# A nanobody against an XRE family transcriptional regulator

The starting design was a 117-residue nanobody whose three binding loops, CDR1 to CDR3, lay against an XRE family transcriptional regulator from Eubacteriales. All structures and outcomes described here were computed, and none was measured in an assay.

Target sequence: MKESFSKKAVGERLKGFRLSMHMTQKEFAEEMHWDVNTYRKIETGCSLLTSDKAQMLYDKYEIDITYLLTGNKPDFDNHLRQLWLTASRVEKKLILARLISYVEEML

Starting nanobody: QVQLAESGGGLVQPGGSLRLSCSASGGYSEILGIGWYRQAPGKQRELVASIANEVFGGTNYADSVKGRFTISRDNVEKRVYLEMNNLKPEDTAVYYCNAALLRSSYWGQGTQVTVSS

Residues are numbered sequentially along each chain, not by an antibody numbering scheme. In the starting model, the binder's Tyr37, Leu47, Asn98 and Ala100 surrounded His22 in a loop of the target, with Asn98 also hydrogen bonding to it. On the helix preceding that loop, binder Leu32 rested against target Leu19 and Ser20, while binder Ser50 touched target Met21 and hydrogen bonded to its backbone.

In CDR2, Val55 leaned on the target's Tyr67. The ring of binder Phe56 lay across target Gly16, Phe17 and Tyr67, and its backbone paired with that of target Asp64.

Each round altered the parent sequence, meaning the best design up to that point, and was judged against it.

## CDR1 and CDR2 opposite the target's Ser20 to His22

In round 1, Ile51→Phe, introduced into CDR2, was predicted to impair binding severely. The isoleucine had only grazed the target's Ser20 and Met21, and the variant could not be placed on the target with confidence. A rigid ring may have disturbed the nanobody's own packing at the base of the loop.

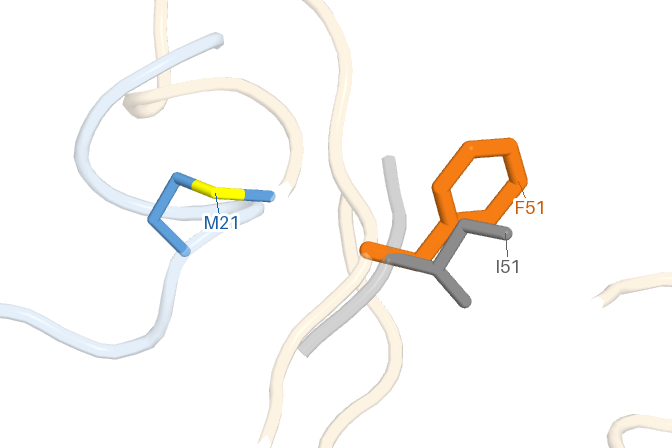
Ile51→Phe near target Met21, overlaid on the earlier pose, with the old side chain gray, the new one orange and the target's residues blue. Here and below, any dashes link polar atoms that lie close in one sampled model; the text goes by what most predictions agree on, which may be fewer bonds.

Given Gly33→Tyr in CDR1, the round 2 variant was expected to fall far short of the parent sequence. The glycine had sat at the edge of contact with target Ser20 and His22, and no reliable binding arrangement emerged with tyrosine. Glycine allows a close approach and unusual backbone angles, either of which tyrosine could have prevented.

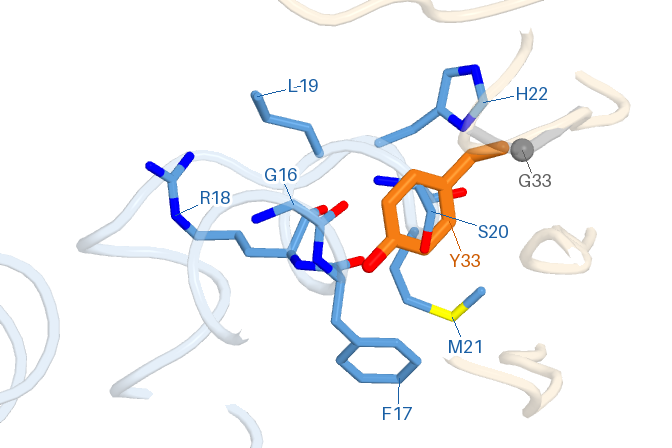
Gly33→Tyr overlaid on the earlier pose, beside target residues Gly16 to His22.

Ile34→Gln and Gly58→Asn, applied together in round 3, yielded a looser predicted binder. Ile34 had brushed the target's Ser20 and His22, and Gly58 its Met21 and Tyr61. The variant's placement was uncertain, so the cost could not be assigned to either new amide.

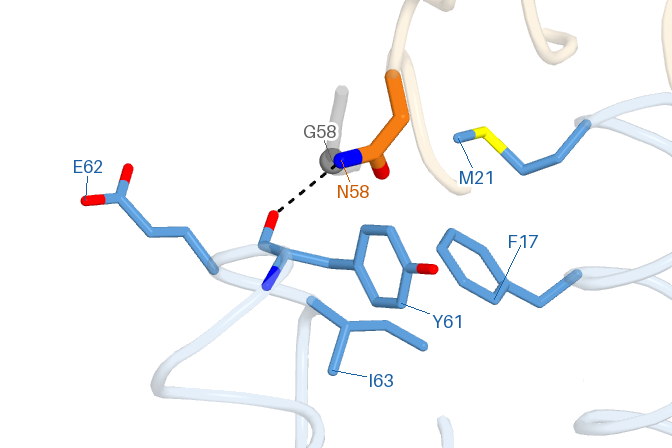
Gly58→Asn near target Phe17, Met21 and Tyr61 to Ile63.

After Ser50→Leu in round 4, the binder showed a loss in computed affinity. The serine had hydrogen bonded to the backbone of target Met21, which a leucine side chain cannot do. No dependable model of the complex resulted, but the lost hydroxyl and the added bulk were both plausible causes.

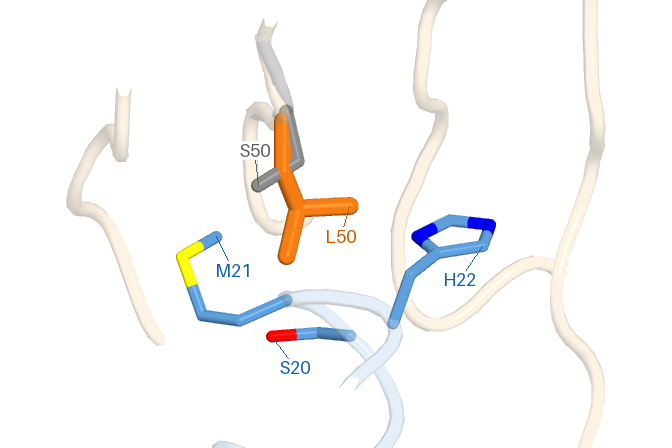
Ser50→Leu overlaid on the earlier pose, facing target Ser20, Met21 and His22.

The predicted effect of Ile34→Val with Ser50→Tyr, in round 5, was weaker binding. Again the complex was poorly defined. Tyrosine has a hydroxyl but holds it much farther out than serine does, so both replacements at position 50 were consistent with limited room beside target Met21. The valine may also have contributed.

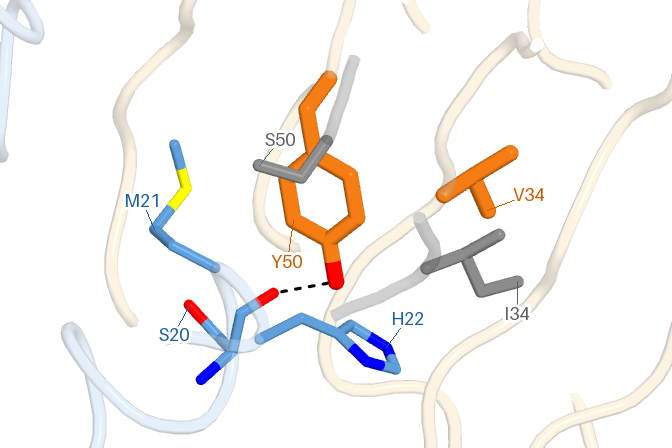
Ser50→Tyr and Ile34→Val near target Ser20, Met21 and His22.

In round 6, Ile34→Pro on its own was predicted to impair binding. The isoleucine's light contact with target Ser20 and His22 gave way to an uncertain placement of the whole binder. Position 34 typically points into a nanobody's core, so proline, like glutamine and valine before it, may have supported CDR1 less well.

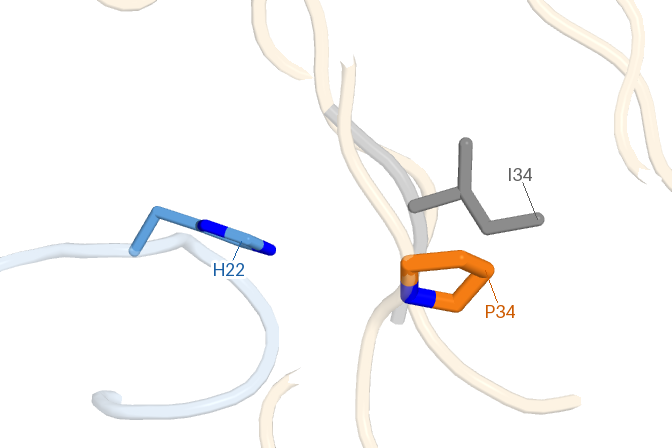
Ile34→Pro near target His22.

Given Ile51→Leu, the round 7 variant was expected to roughly equal the parent sequence. Leucine skimmed the target's Ser20 and Met21 just as isoleucine had. Set beside the phenylalanine result, this suggested that the position tolerated an aliphatic side chain of the original size. The substitution was not kept.

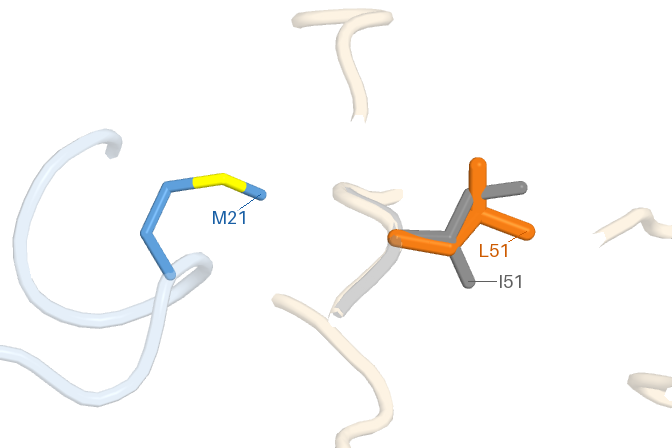
Ile51→Leu near target Met21.

Gly35→Leu, applied to CDR1 in round 8, yielded a much looser predicted binder. The glycine had been just within reach of target His22, and the leucine variant found no convincing position on the target. A branched, nonpolar side chain may have fitted poorly beside the histidine. The starting design remained the parent sequence.

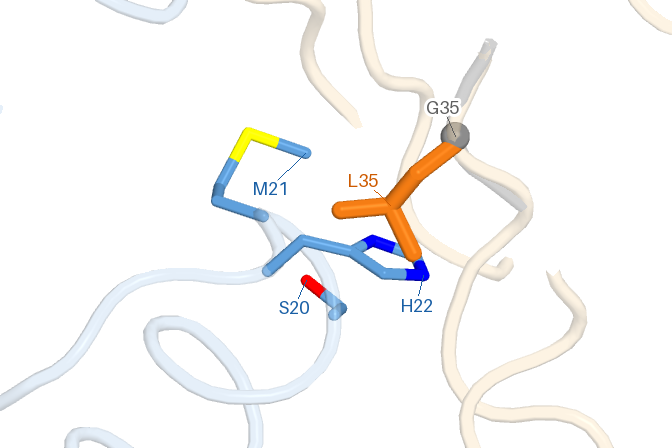
Gly35→Leu overlaid on the earlier pose, beside target Ser20, Met21 and His22.

## CDR2 and CDR1 along the target's helix

After Phe56→Tyr and Gly57→Lys in round 9, the binder showed a gain in predicted affinity. Tyrosine kept the ring's contacts with target Gly16, Phe17 and Tyr67, reached Arg13 as well, and hydrogen bonded to the Arg13 backbone, although the pairing with Asp64 was no longer evident. Lys57, like the glycine, made only glancing contact with target Phe17 and Ile63. The visible gains were at the tyrosine, but this round could not separate the substitutions. Both were carried forward.

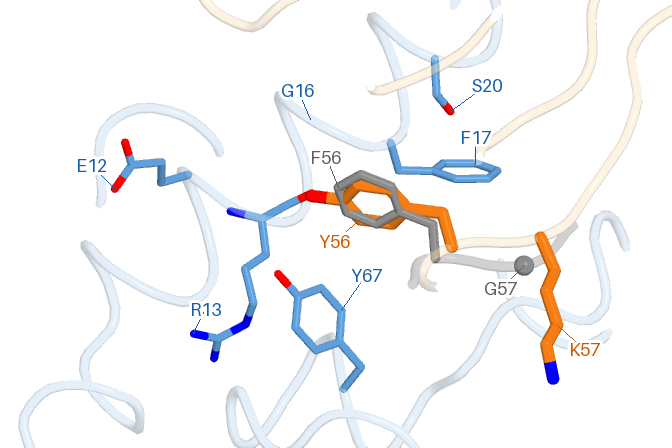
Phe56→Tyr and Gly57→Lys, with target Arg13, Gly16, Phe17 and Tyr67 among the residues drawn.

The predicted effect of Gly35→Gln, in round 10, was stronger binding, and it joined the parent sequence. Where glycine had offered almost nothing, glutamine lay against the target's Met21 and His22 and hydrogen bonded to the backbone of Ser20. Since leucine had fared badly here, an unbranched stem and a polar tip probably mattered more than filling space.

The surrounding contacts shifted too. Binder Tyr37 traded its packing against target His22 for a hydrogen bond, and binder Leu47 lost touch with that histidine. In CDR2, Ala52 met target Phe17 and Lys57 settled against target Asp64, while Tyr56 gave up its hydrogen bond to target Arg13.

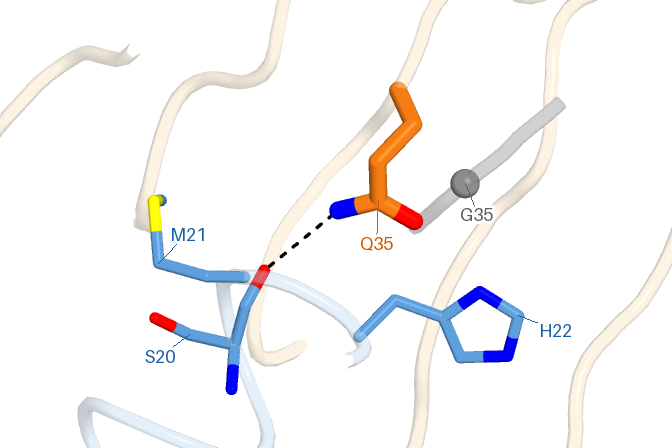
Gly35→Gln beside target Ser20, Met21 and His22.

## CDR2 positions 56 to 59

In round 11, Tyr56→Phe together with Thr59→Ser was predicted to impair binding. Phenylalanine retained the tyrosine's contacts with target Arg13, Gly16, Phe17 and Tyr67, as well as the backbone pairing with Asp64, which the parent sequence had regained. Serine preserved the threonine's backbone hydrogen bond to target Tyr61. The contacts therefore did not explain the decline.

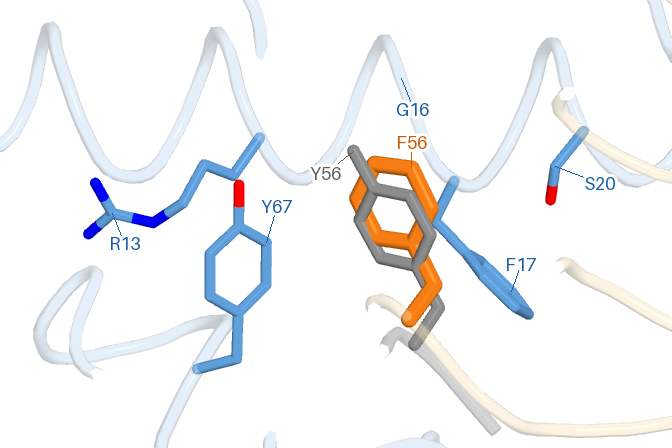
Tyr56→Phe among target Arg13, Gly16, Phe17, Ser20 and Tyr67.

Given Tyr56→Asp, the round 12 variant was expected to bind far less well than the parent sequence. No trustworthy arrangement was found. Aspartate lacks the broad face that had covered target Gly16, Phe17 and Tyr67, and its charge may have been unwelcome near target Glu62 and Asp64.

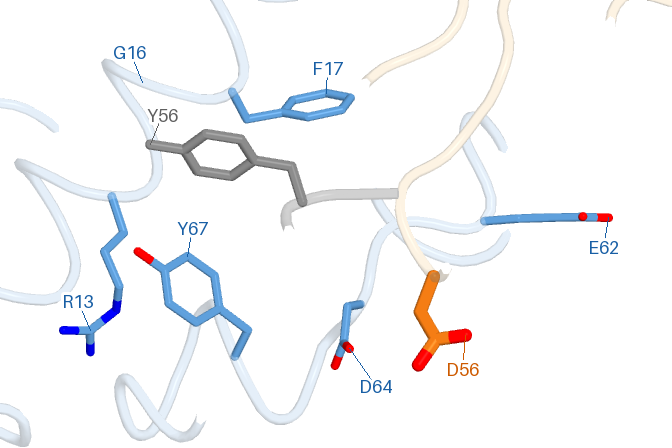
Tyr56→Asp overlaid on the earlier pose, near target Arg13, Gly16, Phe17, Glu62, Asp64 and Tyr67.

Tyr56→Phe and Lys57→Gly, which in round 13 restored both starting residues while keeping Gln35, yielded a much looser predicted binder. The ring still covered target Gly16, Phe17 and Tyr67 but no longer reached Arg13, and glycine only skirted the Asp64 against which lysine had rested. The drop exceeded that of round 11, which had also carried Phe56. This hinted that a positive side chain beside the acidic loop was useful, though no variant tested Lys57 alone.

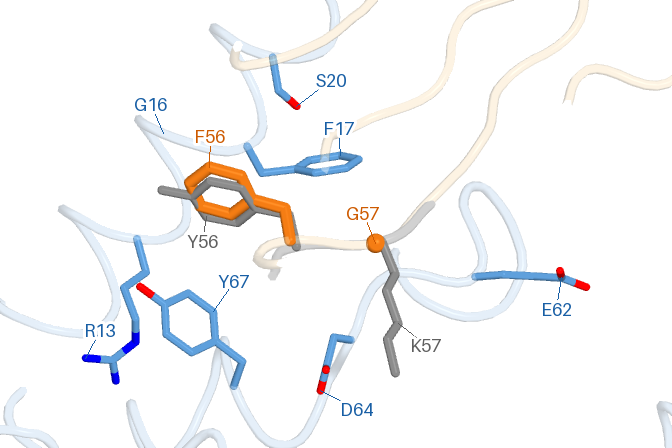
Tyr56→Phe and Lys57→Gly near target Arg13, Gly16, Phe17, Glu62, Asp64 and Tyr67.

After Tyr56→Lys and Thr59→Leu in round 14, the binder showed a large loss in computed affinity. Neither the contacts at position 56 nor the backbone bond from position 59 to target Tyr61 could be confirmed, because the placement was unreliable. Loss of the ring was a plausible cause, but the leucine could not be ruled out.

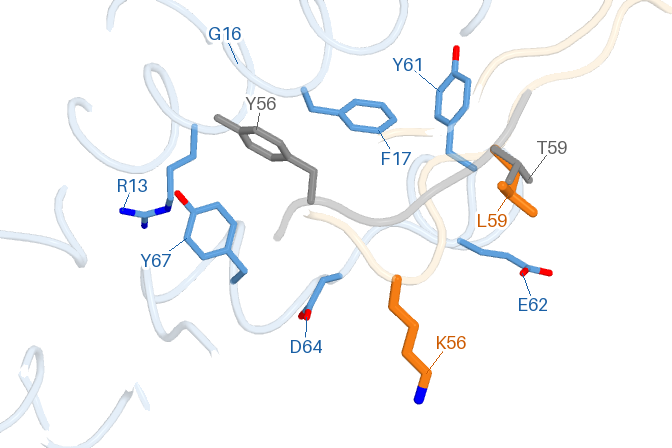
Tyr56→Lys and Thr59→Leu overlaid on the earlier pose, near target Arg13, Phe17, Tyr61, Asp64 and Tyr67.

The predicted effect of Gly58→Leu, in round 15, was much weaker binding. The glycine had lain lightly against target Phe17, Met21 and Tyr61 to Ile63, and the variant had no well-defined complex. With its neighbors pairing backbone to backbone with the target, position 58 probably had little room for a side chain, a reading that also fitted the asparagine of round 3.

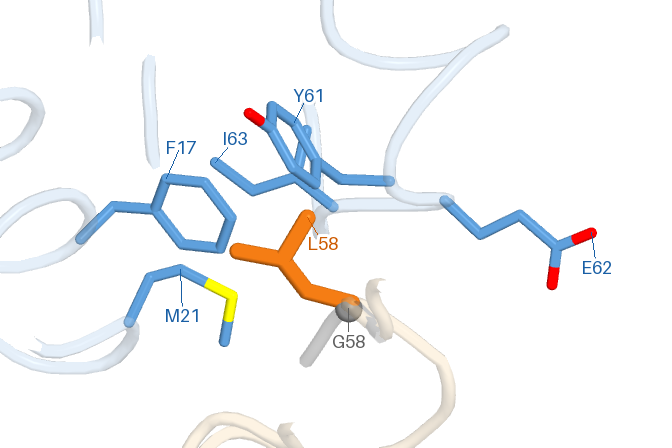
Gly58→Leu overlaid on the earlier pose, among target Phe17, Met21 and Tyr61 to Ile63.

## The three loops around the target's Arg13 to His22

In round 16, Ser105→Asp, introduced into CDR3, was predicted to improve binding greatly, and it was carried forward. Serine had scarcely reached target His22, whereas aspartate hydrogen bonded to it. A carboxylate is a good acceptor for an imidazole NH, and it may have steadied the histidine among its neighbors. Binder Tyr37 and Asn98 now also pressed against His22, although binder Leu32 lost contact with target Leu19.

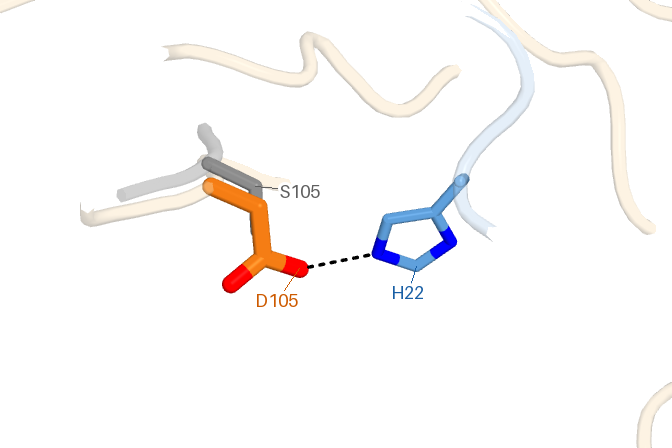
Ser105→Asp beside target His22.

Given Tyr56→Arg, the round 17 variant was expected to fall well below the parent sequence. The tyrosine's fit across target Arg13, Gly16, Phe17 and Tyr67 was replaced by an uncertain complex. Repulsion from Arg13 was possible, but charges of both signs had now fared badly here, so the simpler inference was that this patch favored an uncharged aromatic ring.

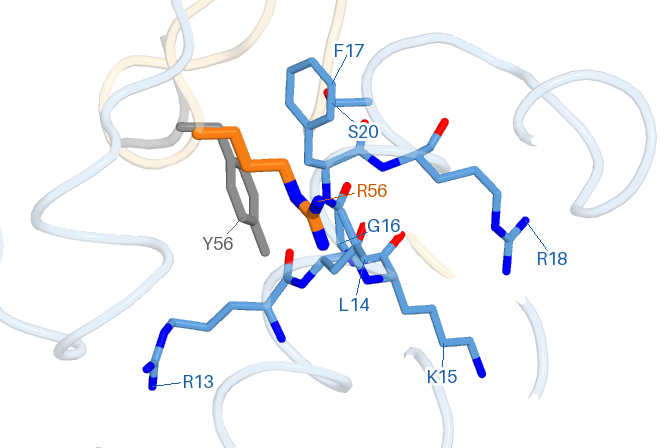
Tyr56→Arg overlaid on the earlier pose, beside target residues Arg13 to Arg18 and Ser20.

Leu32→Ser, applied to CDR1 in round 18, yielded a much looser predicted binder. Leucine had rested on target Ser20, while serine made no lasting contact. Binder Tyr37 and Asn98 also stopped packing against target His22, and Asp105 lost its hydrogen bond there. Other contacts appeared without making up the loss: binder Gln35 with the backbone of target Ser20, binder Ala52 with target Met21, and the backbone of binder Val55 with target Lys73. The leucine may have braced the binder in the orientation that enclosed the histidine.

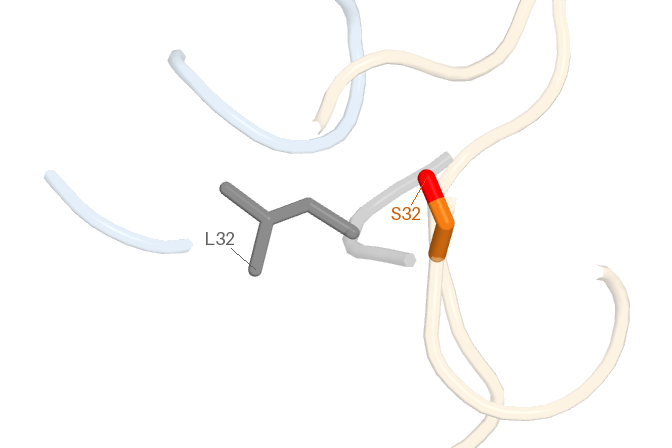
Leu32→Ser, with the old binder laid onto the new pose and no target residue close enough to be drawn.

## The whole complex

The best design was that of round 16, carrying Gly35→Gln, Phe56→Tyr, Gly57→Lys and Ser105→Asp. It was predicted to bind far better than the starting nanobody, and its interface was modelled with confidence.

Final nanobody: QVQLAESGGGLVQPGGSLRLSCSASGGYSEILGIQWYRQAPGKQRELVASIANEVYKGTNYADSVKGRFTISRDNVEKRVYLEMNNLKPEDTAVYYCNAALLRSDYWGQGTQVTVSS

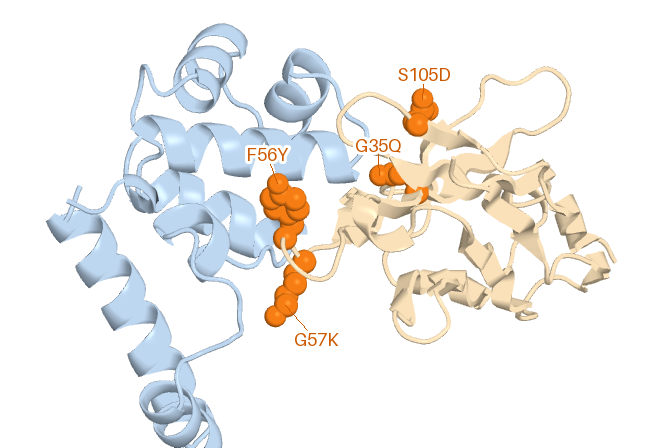
The final complex, with the target pale blue, the binder pale orange and the side chains that differ from the start as orange spheres.

## What this target wants from a binder

The predictions favored enclosing the target's His22 with both polar and nonpolar partners. In the final model, binder Asp105 and Tyr37 hydrogen bonded to it, while Gln35, Asn98, Ala100 and Trp107 lined the pocket. Nearby, the models preferred leucine at binder position 32 against target Ser20, and a small serine at position 50 against target Met21.

On the patch formed by target Arg13, Gly16, Phe17 and Tyr67, they favored an aromatic ring at binder position 56, with tyrosine in the best design, supported by Ala52 and Val55. The backbone of CDR2 paired with target Asp64 and Tyr61 through positions 56 and 59. Between these, the favored sequence had Lys57, which formed a salt bridge with target Asp64, and Gly58. Binder Asn60 also touched target Tyr61, while binder Lys66 sat near the like charge of target Lys60, a possible liability that was never tested.

The predictions argued against charge at binder position 56, bulk at 33, 50 or 58, phenylalanine at 51, leucine at 35 and serine at 32, and they favored leaving Ile34 in place. Light contact with the target did not by itself mean room to grow: large hydrophobic additions at such positions fared poorly, whereas glutamine at 35 and aspartate at 105, both polar groups beside target His22, raised the predicted affinity.